# Antibody Fv variants against a Dyadobacter dehydratase

Target, 3-hydroxyacyl-[acyl-carrier-protein] dehydratase from Dyadobacter: MPLSNLYTITTLEQTPEQINCTLQIDAAHPVFQGHFPGSPVLPGVVQLEMVKAVLSKALGKAFALKEMSTCKFLEVLNPTETPQLTIQIQYKGVEPLDVNAVGKHGEKTYFKARASFQSII

Starting Fv: VH: EVQLVQSGAEVKKPGASVKVSCKASGYIFTNYFIHWVRQAPGQGLEWIGGILPAIGLIIYRRKFQGRVTMTADTSTSTVYMELSSLRSEDTAVYYCARDGEGGLAYWGQGTLVTVSS VL: DVQVTQSPSSLSASVGDRVTITCRSSQSPPFPNSDDGISWYLHKPGKAPQLLIYEVSNRESGVPDRFSGSGSGTDFTLTISSLQPEDFATYYCMQEFSVPHTFGQGTKVEIK

The predicted pose of the binder on its target:
């Protein structure tokens, strides 16, 4: 429930092997009052949920994480300073769907993840 | 600066359990995998598994599944690895290591676990 | 599981020599153009391993420029352009593009 409207996909470009997506983050969202008072931070779990949301919008399917081989949160994302994130995804296969995702803005990389997903029927 | 400080050496009998701690500092604890890697005498490095606290993800190498338990305590920024049903071949130096931009960039000092009758 | 095989298992060299160590994976990384997930480590007795190279060719901060990595597909190489006294150690490659992550068997670089 309460994570609705936390972010909005604003652009989405896709090829058979790549997705490039820009998202806006609502820095005034109530979640940032608790995470953290006076120092808002976009949680890592939300950044991974953004990857799943982008995959679902681009591919028209619901997905569940099957396996994650790497995941790194390289920079702290303060949505007051950085209200925009670009997620770039390379993908291939069907079951599983293999994914390499990078979240960045400007010269900073905020996360990298390598994972496989399976579709939810 | 990132530091990983491990608990001290342990001597155990076959069949016992050992719990090694790895206290992390200098970064946001929940945001990175902590991996466990061991080296038995005269052998190479062996990955055991890892834990990513931010999403509650724990991965064990299949060989250790059923004998290894990894936990994290975010209040103390400490990861634990417990290995049960110890055998003599479990004698090794056990390292915790944190991801960098790629690879395992930061390592604990190692914990010698000796299993002998 | 993805296996990683190093060669040679050992070598003898002198200070100033060029040293090349190879690492072959049993499967190709799924995304060869972005994140191959191959890293190289230096390990000395009594010390923790030290990361040298990550993602095939990126040198870790503080690692001297005599260390370089290259490769693609299933074949990867660590090169030490001019061996120094502190470089006598055992070297490991590791793949992290697949679970379980796996190390090569190691390459011991010894004084000739």
């Amino acid at each position: 429930m309460p994570l609705s409207n936390l972010y909005t996909i604003t652009t989405l470009e896709q090829t058979p092997e790549q997705i490039n997506c820009t998202l806006q983050i609502d820095a005034a969202h109530p979640v940032f009052q608790g995470h953290f008072p006076g120092s808002p931070v976009l949680p890592g779990v939300v950044q991974l949920e953004m990857v799943k949301a982008v995959l679902s919008k681009a591919l028209g399917k619901a997905f569940a994480l099957k396996e994650m081989s790497t995941c790194k949160f390289l920079e702290v994302l303060n949505p007051t300073e950085t209200p925009q994130l670009t997620i770039q995804i390379q993908y291939k296969g069907v079951e599983p769907l293999d994914v390499n995702a990078v979240g960045k803005h400007g010269e900073k990389t905020y996360f990298k993840a390598r994972a496989s997903f399976q579709s939810i029927i | 600066e990132v530091q990983l400080v491990q608990s001290g050496a342990e001597v155990k009998k076959p069949g016992a359990s050992v719990k090694v701690s790895c206290k992390a500092s200098g970064y946001i604890f929940t945001n990175y995998f902590i991996h466990w890697v061991r080296q038995a005498p005269g052998q190479g490095l062996e990955w055991i598994g890892g834990i990513l606290p931010a999403i509650g993800l724990i991965i064990y190498r299949r060989k250790f599944q059923g004998r290894v338990t990894m936990t994290a305590d975010t209040s103390t920024s400490t990861v634990y690895m417990e290995l049960s049903s110890l055998r003599s071949e479990d004698t090794a130096v056990y390292y915790c290591a944190r991801d960098g931009e790629g690879g395992l960039a930061y390592w604990g000092q190692g914990t010698l676990v000796t299993v002998s009758s | 599981d993805v296996q990683v095989t190093q060669s040679p298992s050992s070598l003898s060299a002198s200070v100033g020599d060029r040293v090349t160590i190879t690492c072959r994976s049993s499967q190709s990384p799924p995304f060869p153009n972005s994140d191959d997930g191959i890293s190289w480590y230096l390990h000395k007795p009594g010390k923790a391993p030290q990361l040298l190279i990550y993602e095939v060719s990126n040198r870790e901060s503080g690692v001297p420029d005599r260390f370089s990595g290259s490769g693609s597909g299933t074949d990867f190489t660590l090169t030490i352009s001019s061996l120094q006294p502190e470089d006598f150690a055992t070297y490991y490659c590791m793949q992290e593009f697949s679970v379980p992550h796996t190390f090569g068997q190691g390459t011991k670089v010894e004084i000739k």

The site consists mainly of β-strands. The heavy chain meets target M68, C71, K72 and F73, together with helical V45 and L48 and loop residue V76. The light chain covers a more polar surface that includes target E67, S69, Q90, K92, D98, N100, K112 and R114.

Numbering is sequential along each chain, and binder residues are marked heavy or light. Each mutant is made from, and compared with, the template, meaning the best design so far. All structures and outcomes come from computational prediction, and none from an assay.

## Light-chain CDR-L1 and CDR-L3

When light F31→Q is introduced, the predicted complex is about as tight as the template's. The CDR-L1 ring lies against target Q90, Y91, K92, D98, V99 and N100. Glutamine keeps the last three, reaches target R114 and hydrogen-bonds to the target A115 backbone. These and gains elsewhere may offset the lost packing. The template is unchanged.

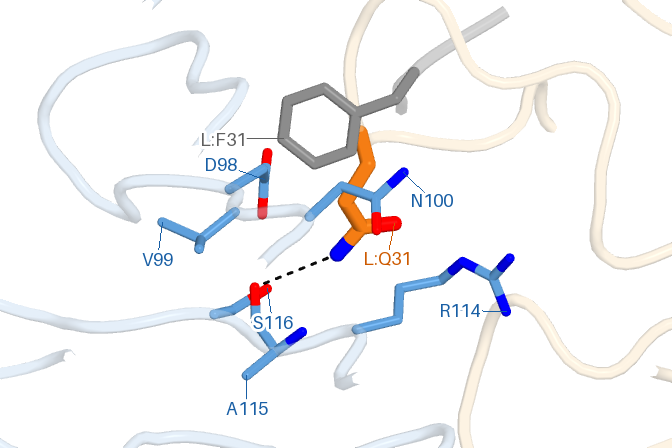
Light F31→Q near target D98, V99, N100, R114 and A115, with the old binder laid onto the new pose (old side chain gray, new orange, target residues blue). The close-ups each come from a single predicted structure, whose polar contacts are dashed; only those that persist from model to model count as bonds in the text.

For predicted binding, light F97→Y is neutral and is not kept. Either ring in CDR-L3 only grazes target S69 and R114, and the added hydroxyl finds no partner on the target.

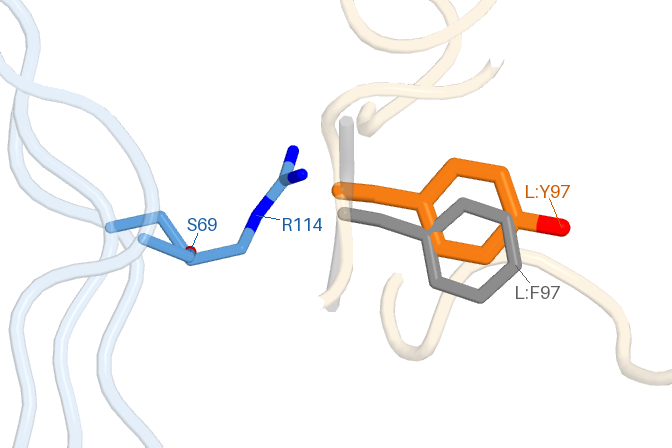
Light F97→Y with target S69 and R114.

Introduced into the binder, light D35→S gives a computed affinity that is essentially conserved. A backbone hydrogen bond to target R114 gives way to a marginal contact with target N100, suggesting that neither this bond nor the charge is essential. Aspartate stays.

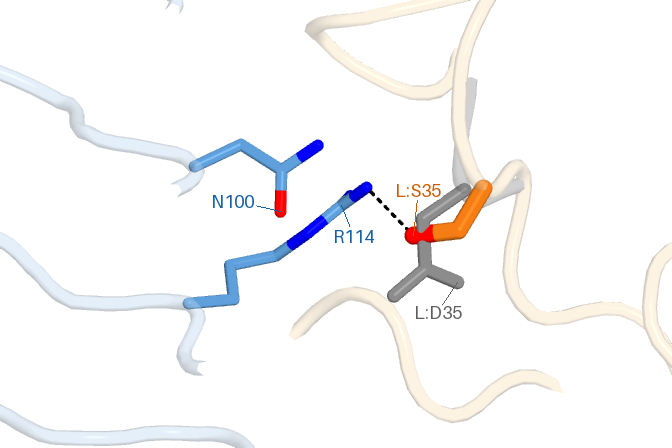
Light D35→S with target N100 and R114.

Carrying light P30→Q, the Fv is predicted to bind much as the template does. The backbone hydrogen bond to target K92 persists, and glutamine adds packing and a hydrogen bond with target D98. The cost of ordering a flexible polar side chain may cancel that gain. Proline stays.

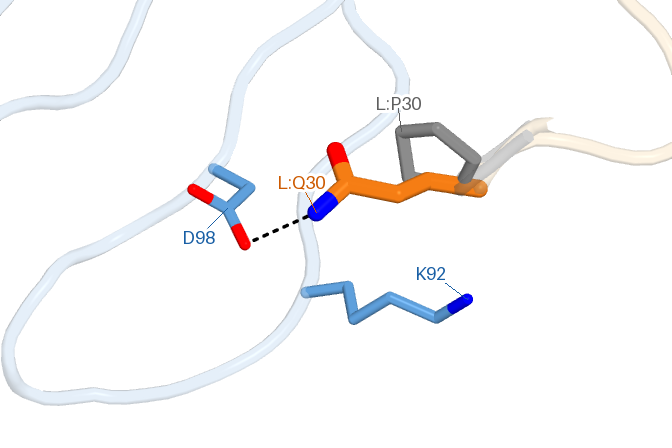
Light P30→Q with target K92 and D98.

One would expect the light D35→H mutant to bind about as tightly as the template. Histidine preserves the bond to target R114, as befits an interaction made through the backbone. With three unlike side chains faring alike, the template stands.

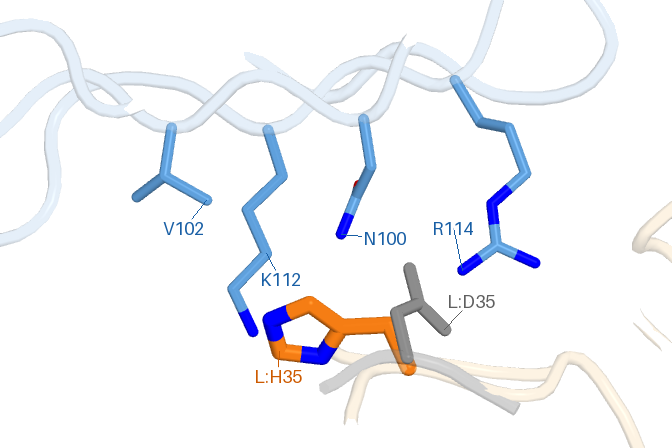
Light D35→H with target N100, V102, K112 and R114.

According to the prediction, the light V99→N mutant binds much like the template. Valine in CDR-L3 rests against target E67 and S69. Asparagine keeps the latter contact and hydrogen-bonds to the target M68 backbone, while light F97 gains a backbone hydrogen bond to target S69. The exchange appears even and is not adopted.

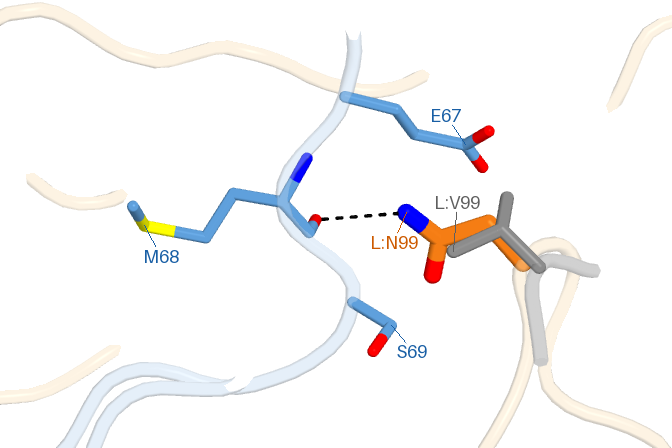
Light V99→N with target E67, M68 and S69.

## The heavy-chain loops around target M68 to F73

When heavy L52→F is introduced, the modelled complex is tighter. Leucine in CDR-H2 contacts only target C71, whereas phenylalanine spans target M68, C71 and F73. Heavy Y32 also gains packing with target K72, and heavy F33 with target M68 and T70. The broad ring probably fits these sulfur-containing and aromatic side chains more fully. This mutant becomes the template.

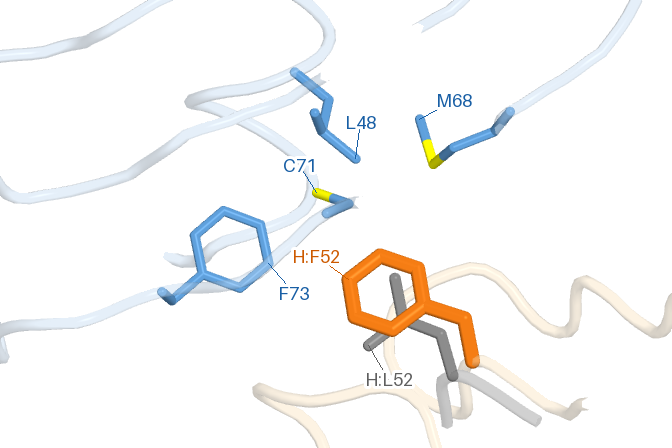
Heavy L52→F with target L48, M68, C71 and F73.

For binding to the target, heavy F52→H is predicted to be detrimental. Histidine retains only target C71, and light E96 loses its contact with target T70. A smaller, more polar ring apparently cannot cover this nonpolar patch, so phenylalanine is retained.

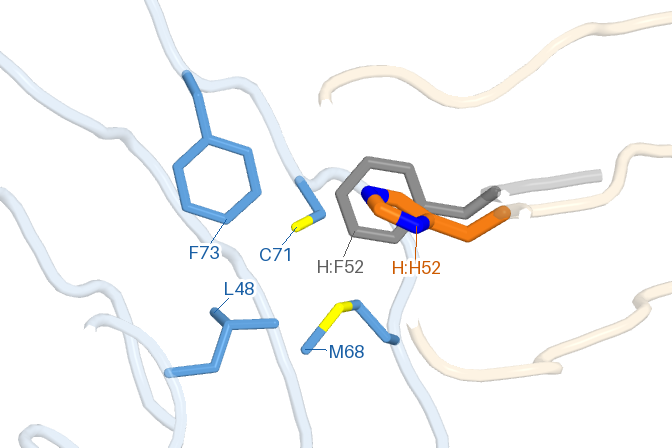
Heavy F52→H with target L48, M68, C71 and F73.

Introduced into CDR-H3, heavy G100→A compromises the predicted affinity. The template's glycine makes a backbone hydrogen bond to target K72, while alanine merely brushes target K72 and L74. The salt bridge from heavy D99 to target K72 is lost too, as is the hydrogen bond from light S34 to target Q90. The methyl group may disfavor the loop shape that engages the lysine. Glycine stays.

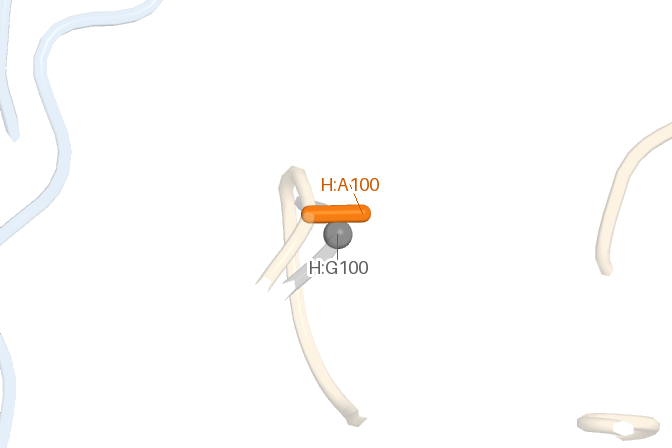
Close-up of heavy G100→A.

Carrying heavy N31→L, the Fv is predicted to be a far weaker binder than the template. Asparagine in CDR-H1 lies against target F73, with a hydrogen bond joining their backbones. Leucine makes only glancing contact with target G44, F73 and V76. Heavy Y32, F33 and F52 lose packing with target K72, T70 and M68, respectively, and a new salt bridge from light E96 to target K72 does not compensate. Asparagine probably helps seat the whole loop, and it is retained.

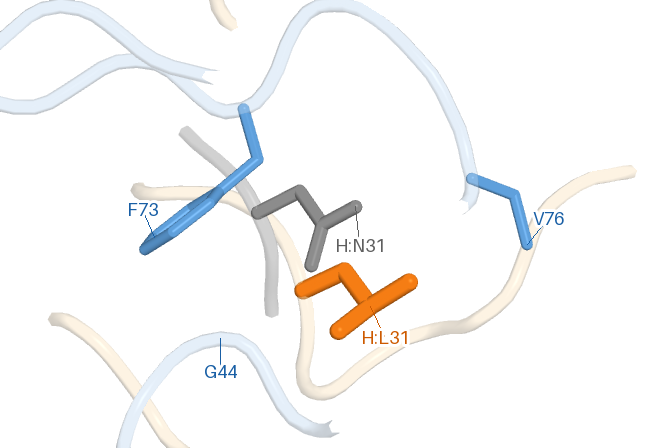
Heavy N31→L with target G44, F73 and V76.

One would expect the heavy I55→V mutant to bind more weakly than the template. Isoleucine in CDR-H2 reaches target V45, L48 and M68, whereas valine, one carbon smaller, scarcely meets target V45. Light S34 also loses its hydrogen bond to target N100. Reach seems to matter as well as hydrophobicity, and isoleucine stays.

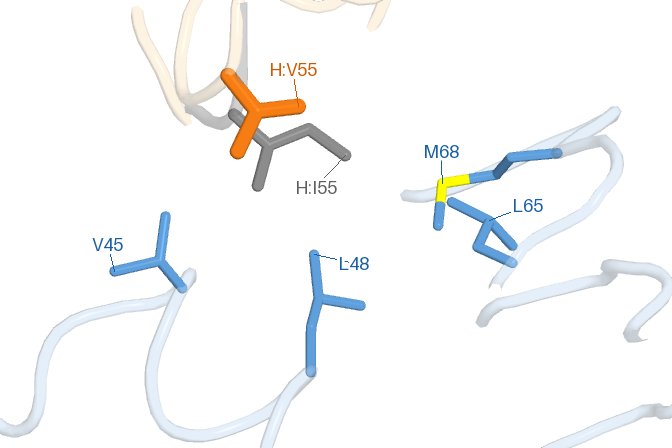
Heavy I55→V with target V45, L48, L65 and M68.

According to the prediction, the heavy Y32→F mutant binds better than the template. Both rings in CDR-H1 lie against target K72 and L74, and only tyrosine hydrogen-bonds to the target F73 backbone, so the contacts do not explain the gain. Possibly the hydroxyl costs more to desolvate than its bond returns. The template now carries heavy F32 and F52.

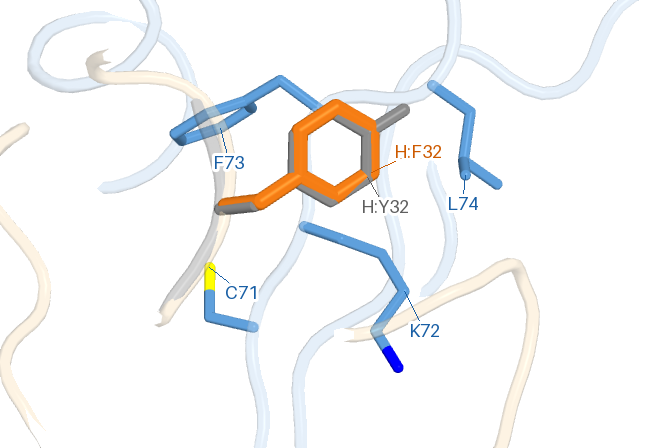
Heavy Y32→F with target C71, K72, F73 and L74.

When heavy F32→R is introduced, the predicted complex is far weaker. Arginine still contacts target K72 but gives up target L74. The backbone pairing of heavy N31 with target F73 disappears, along with the backbone hydrogen bond from heavy E101 to target K112. Replacing a ring with a positive charge beside a lysine plausibly unsettles the neighboring contacts. Phenylalanine stays.

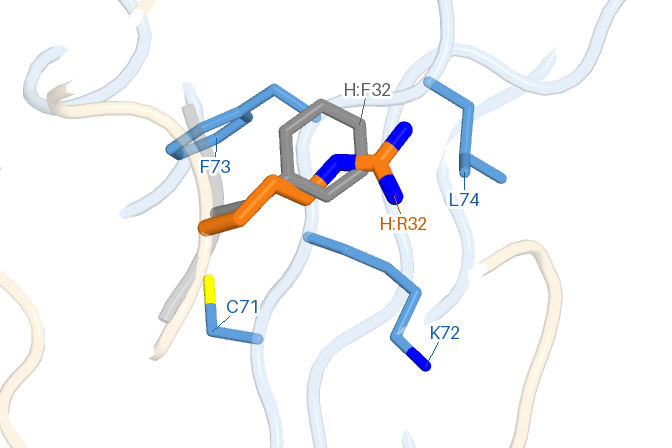
Heavy F32→R with target C71, K72, F73 and L74.

For predicted binding, heavy I55→V on the template carrying heavy F32 is detrimental. Here isoleucine rests against target M68 alone. Valine loses that contact and only skims target V45 and L48, again suggesting insufficient reach. The substitution is not kept.

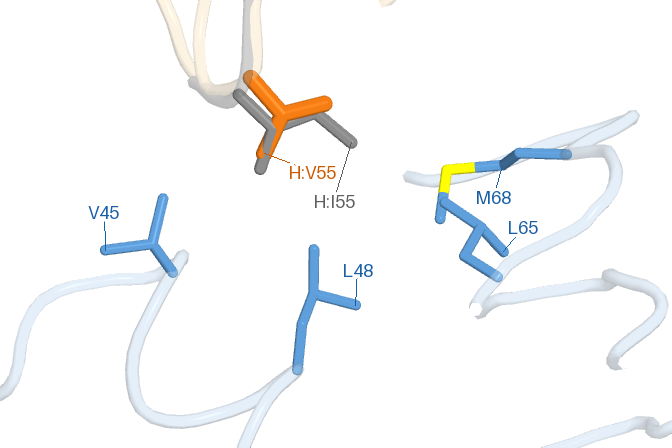
Heavy I55→V with target V45, L48, L65 and M68.

## CDR-L1 beside target T70

Introduced into the binder, light G37→E leaves the computed affinity about the same. Glycine lies just within reach of target R114, while glutamate packs against target T70. The salt bridge from heavy D99 to target K72 is lost, which may balance the added contact. The template is unchanged.

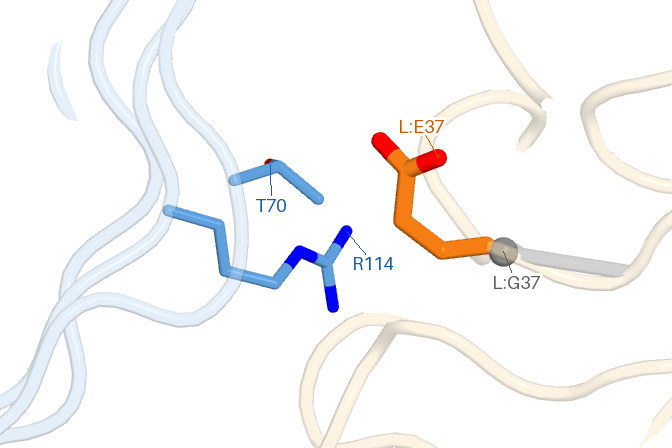
Light G37→E with target T70 and R114.

## CDR-H2 beside the target helix

Carrying heavy A54→L, the Fv is predicted to be a stronger binder than the template. Alanine hardly reaches target V45 and F73, whereas leucine packs against both and against target G44. The larger aliphatic side chain probably fills space between helix and strand, where the target glycine allows a close approach. This mutant becomes the template.

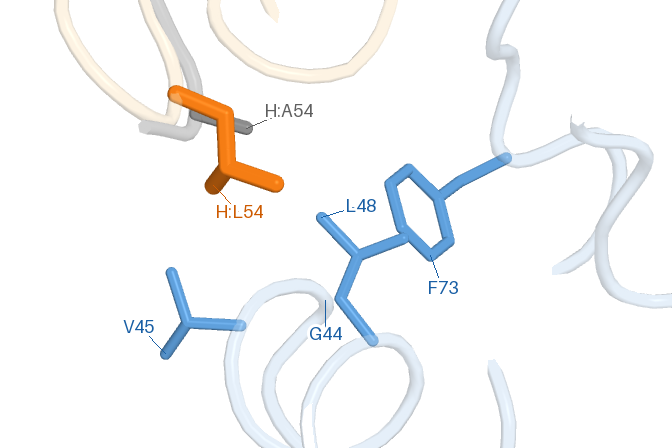
Heavy A54→L with target G44, V45, L48 and F73.

## The whole interface

The best design combines heavy Y32→F/L52→F/A54→L. It is predicted to bind far better than the starting Fv, and its interface is modelled with confidence.

Final Fv: VH: EVQLVQSGAEVKKPGASVKVSCKASGYIFTNFFIHWVRQAPGQGLEWIGGIFPLIGLIIYRRKFQGRVTMTADTSTSTVYMELSSLRSEDTAVYYCARDGEGGLAYWGQGTLVTVSS VL: DVQVTQSPSSLSASVGDRVTITCRSSQSPPFPNSDDGISWYLHKPGKAPQLLIYEVSNRESGVPDRFSGSGSGTDFTLTISSLQPEDFATYYCMQEFSVPHTFGQGTKVEIK

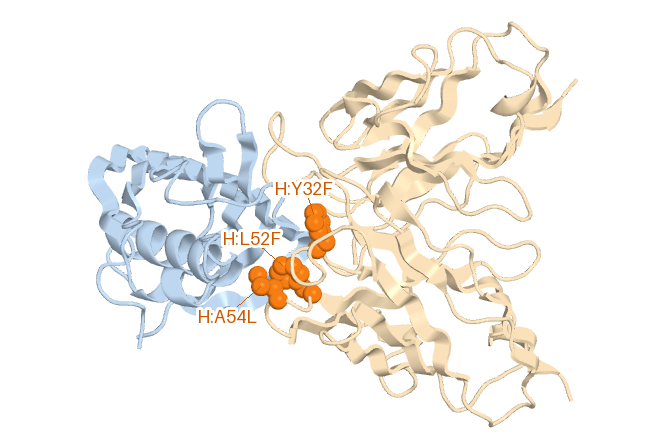
The final complex, with the target pale blue, the binder pale orange and the side chains that differ from the start as orange spheres.

The predictions favor ample nonpolar side chains over the target patch formed by G44, V45, M68, C71 and F73: phenylalanine at heavy 52, leucine at heavy 54 and isoleucine at heavy 55. Along target K72 to L74, they favor phenylalanine at heavy 32, asparagine at heavy 31 with its backbone pairing, and glycine at heavy 100 beside the heavy D99 salt bridge.

The light chain supplies many polar contacts, but the substitutions tried at light 30, 31, 35, 37, 97 and 99 leave predicted binding about the same, even when they add hydrogen bonds. The changes that the predictions disfavor lie in the heavy chain: a small polar ring at 52, a shorter side chain at 55, alanine at 100 and, most strongly, leucine at 31 or arginine at 32.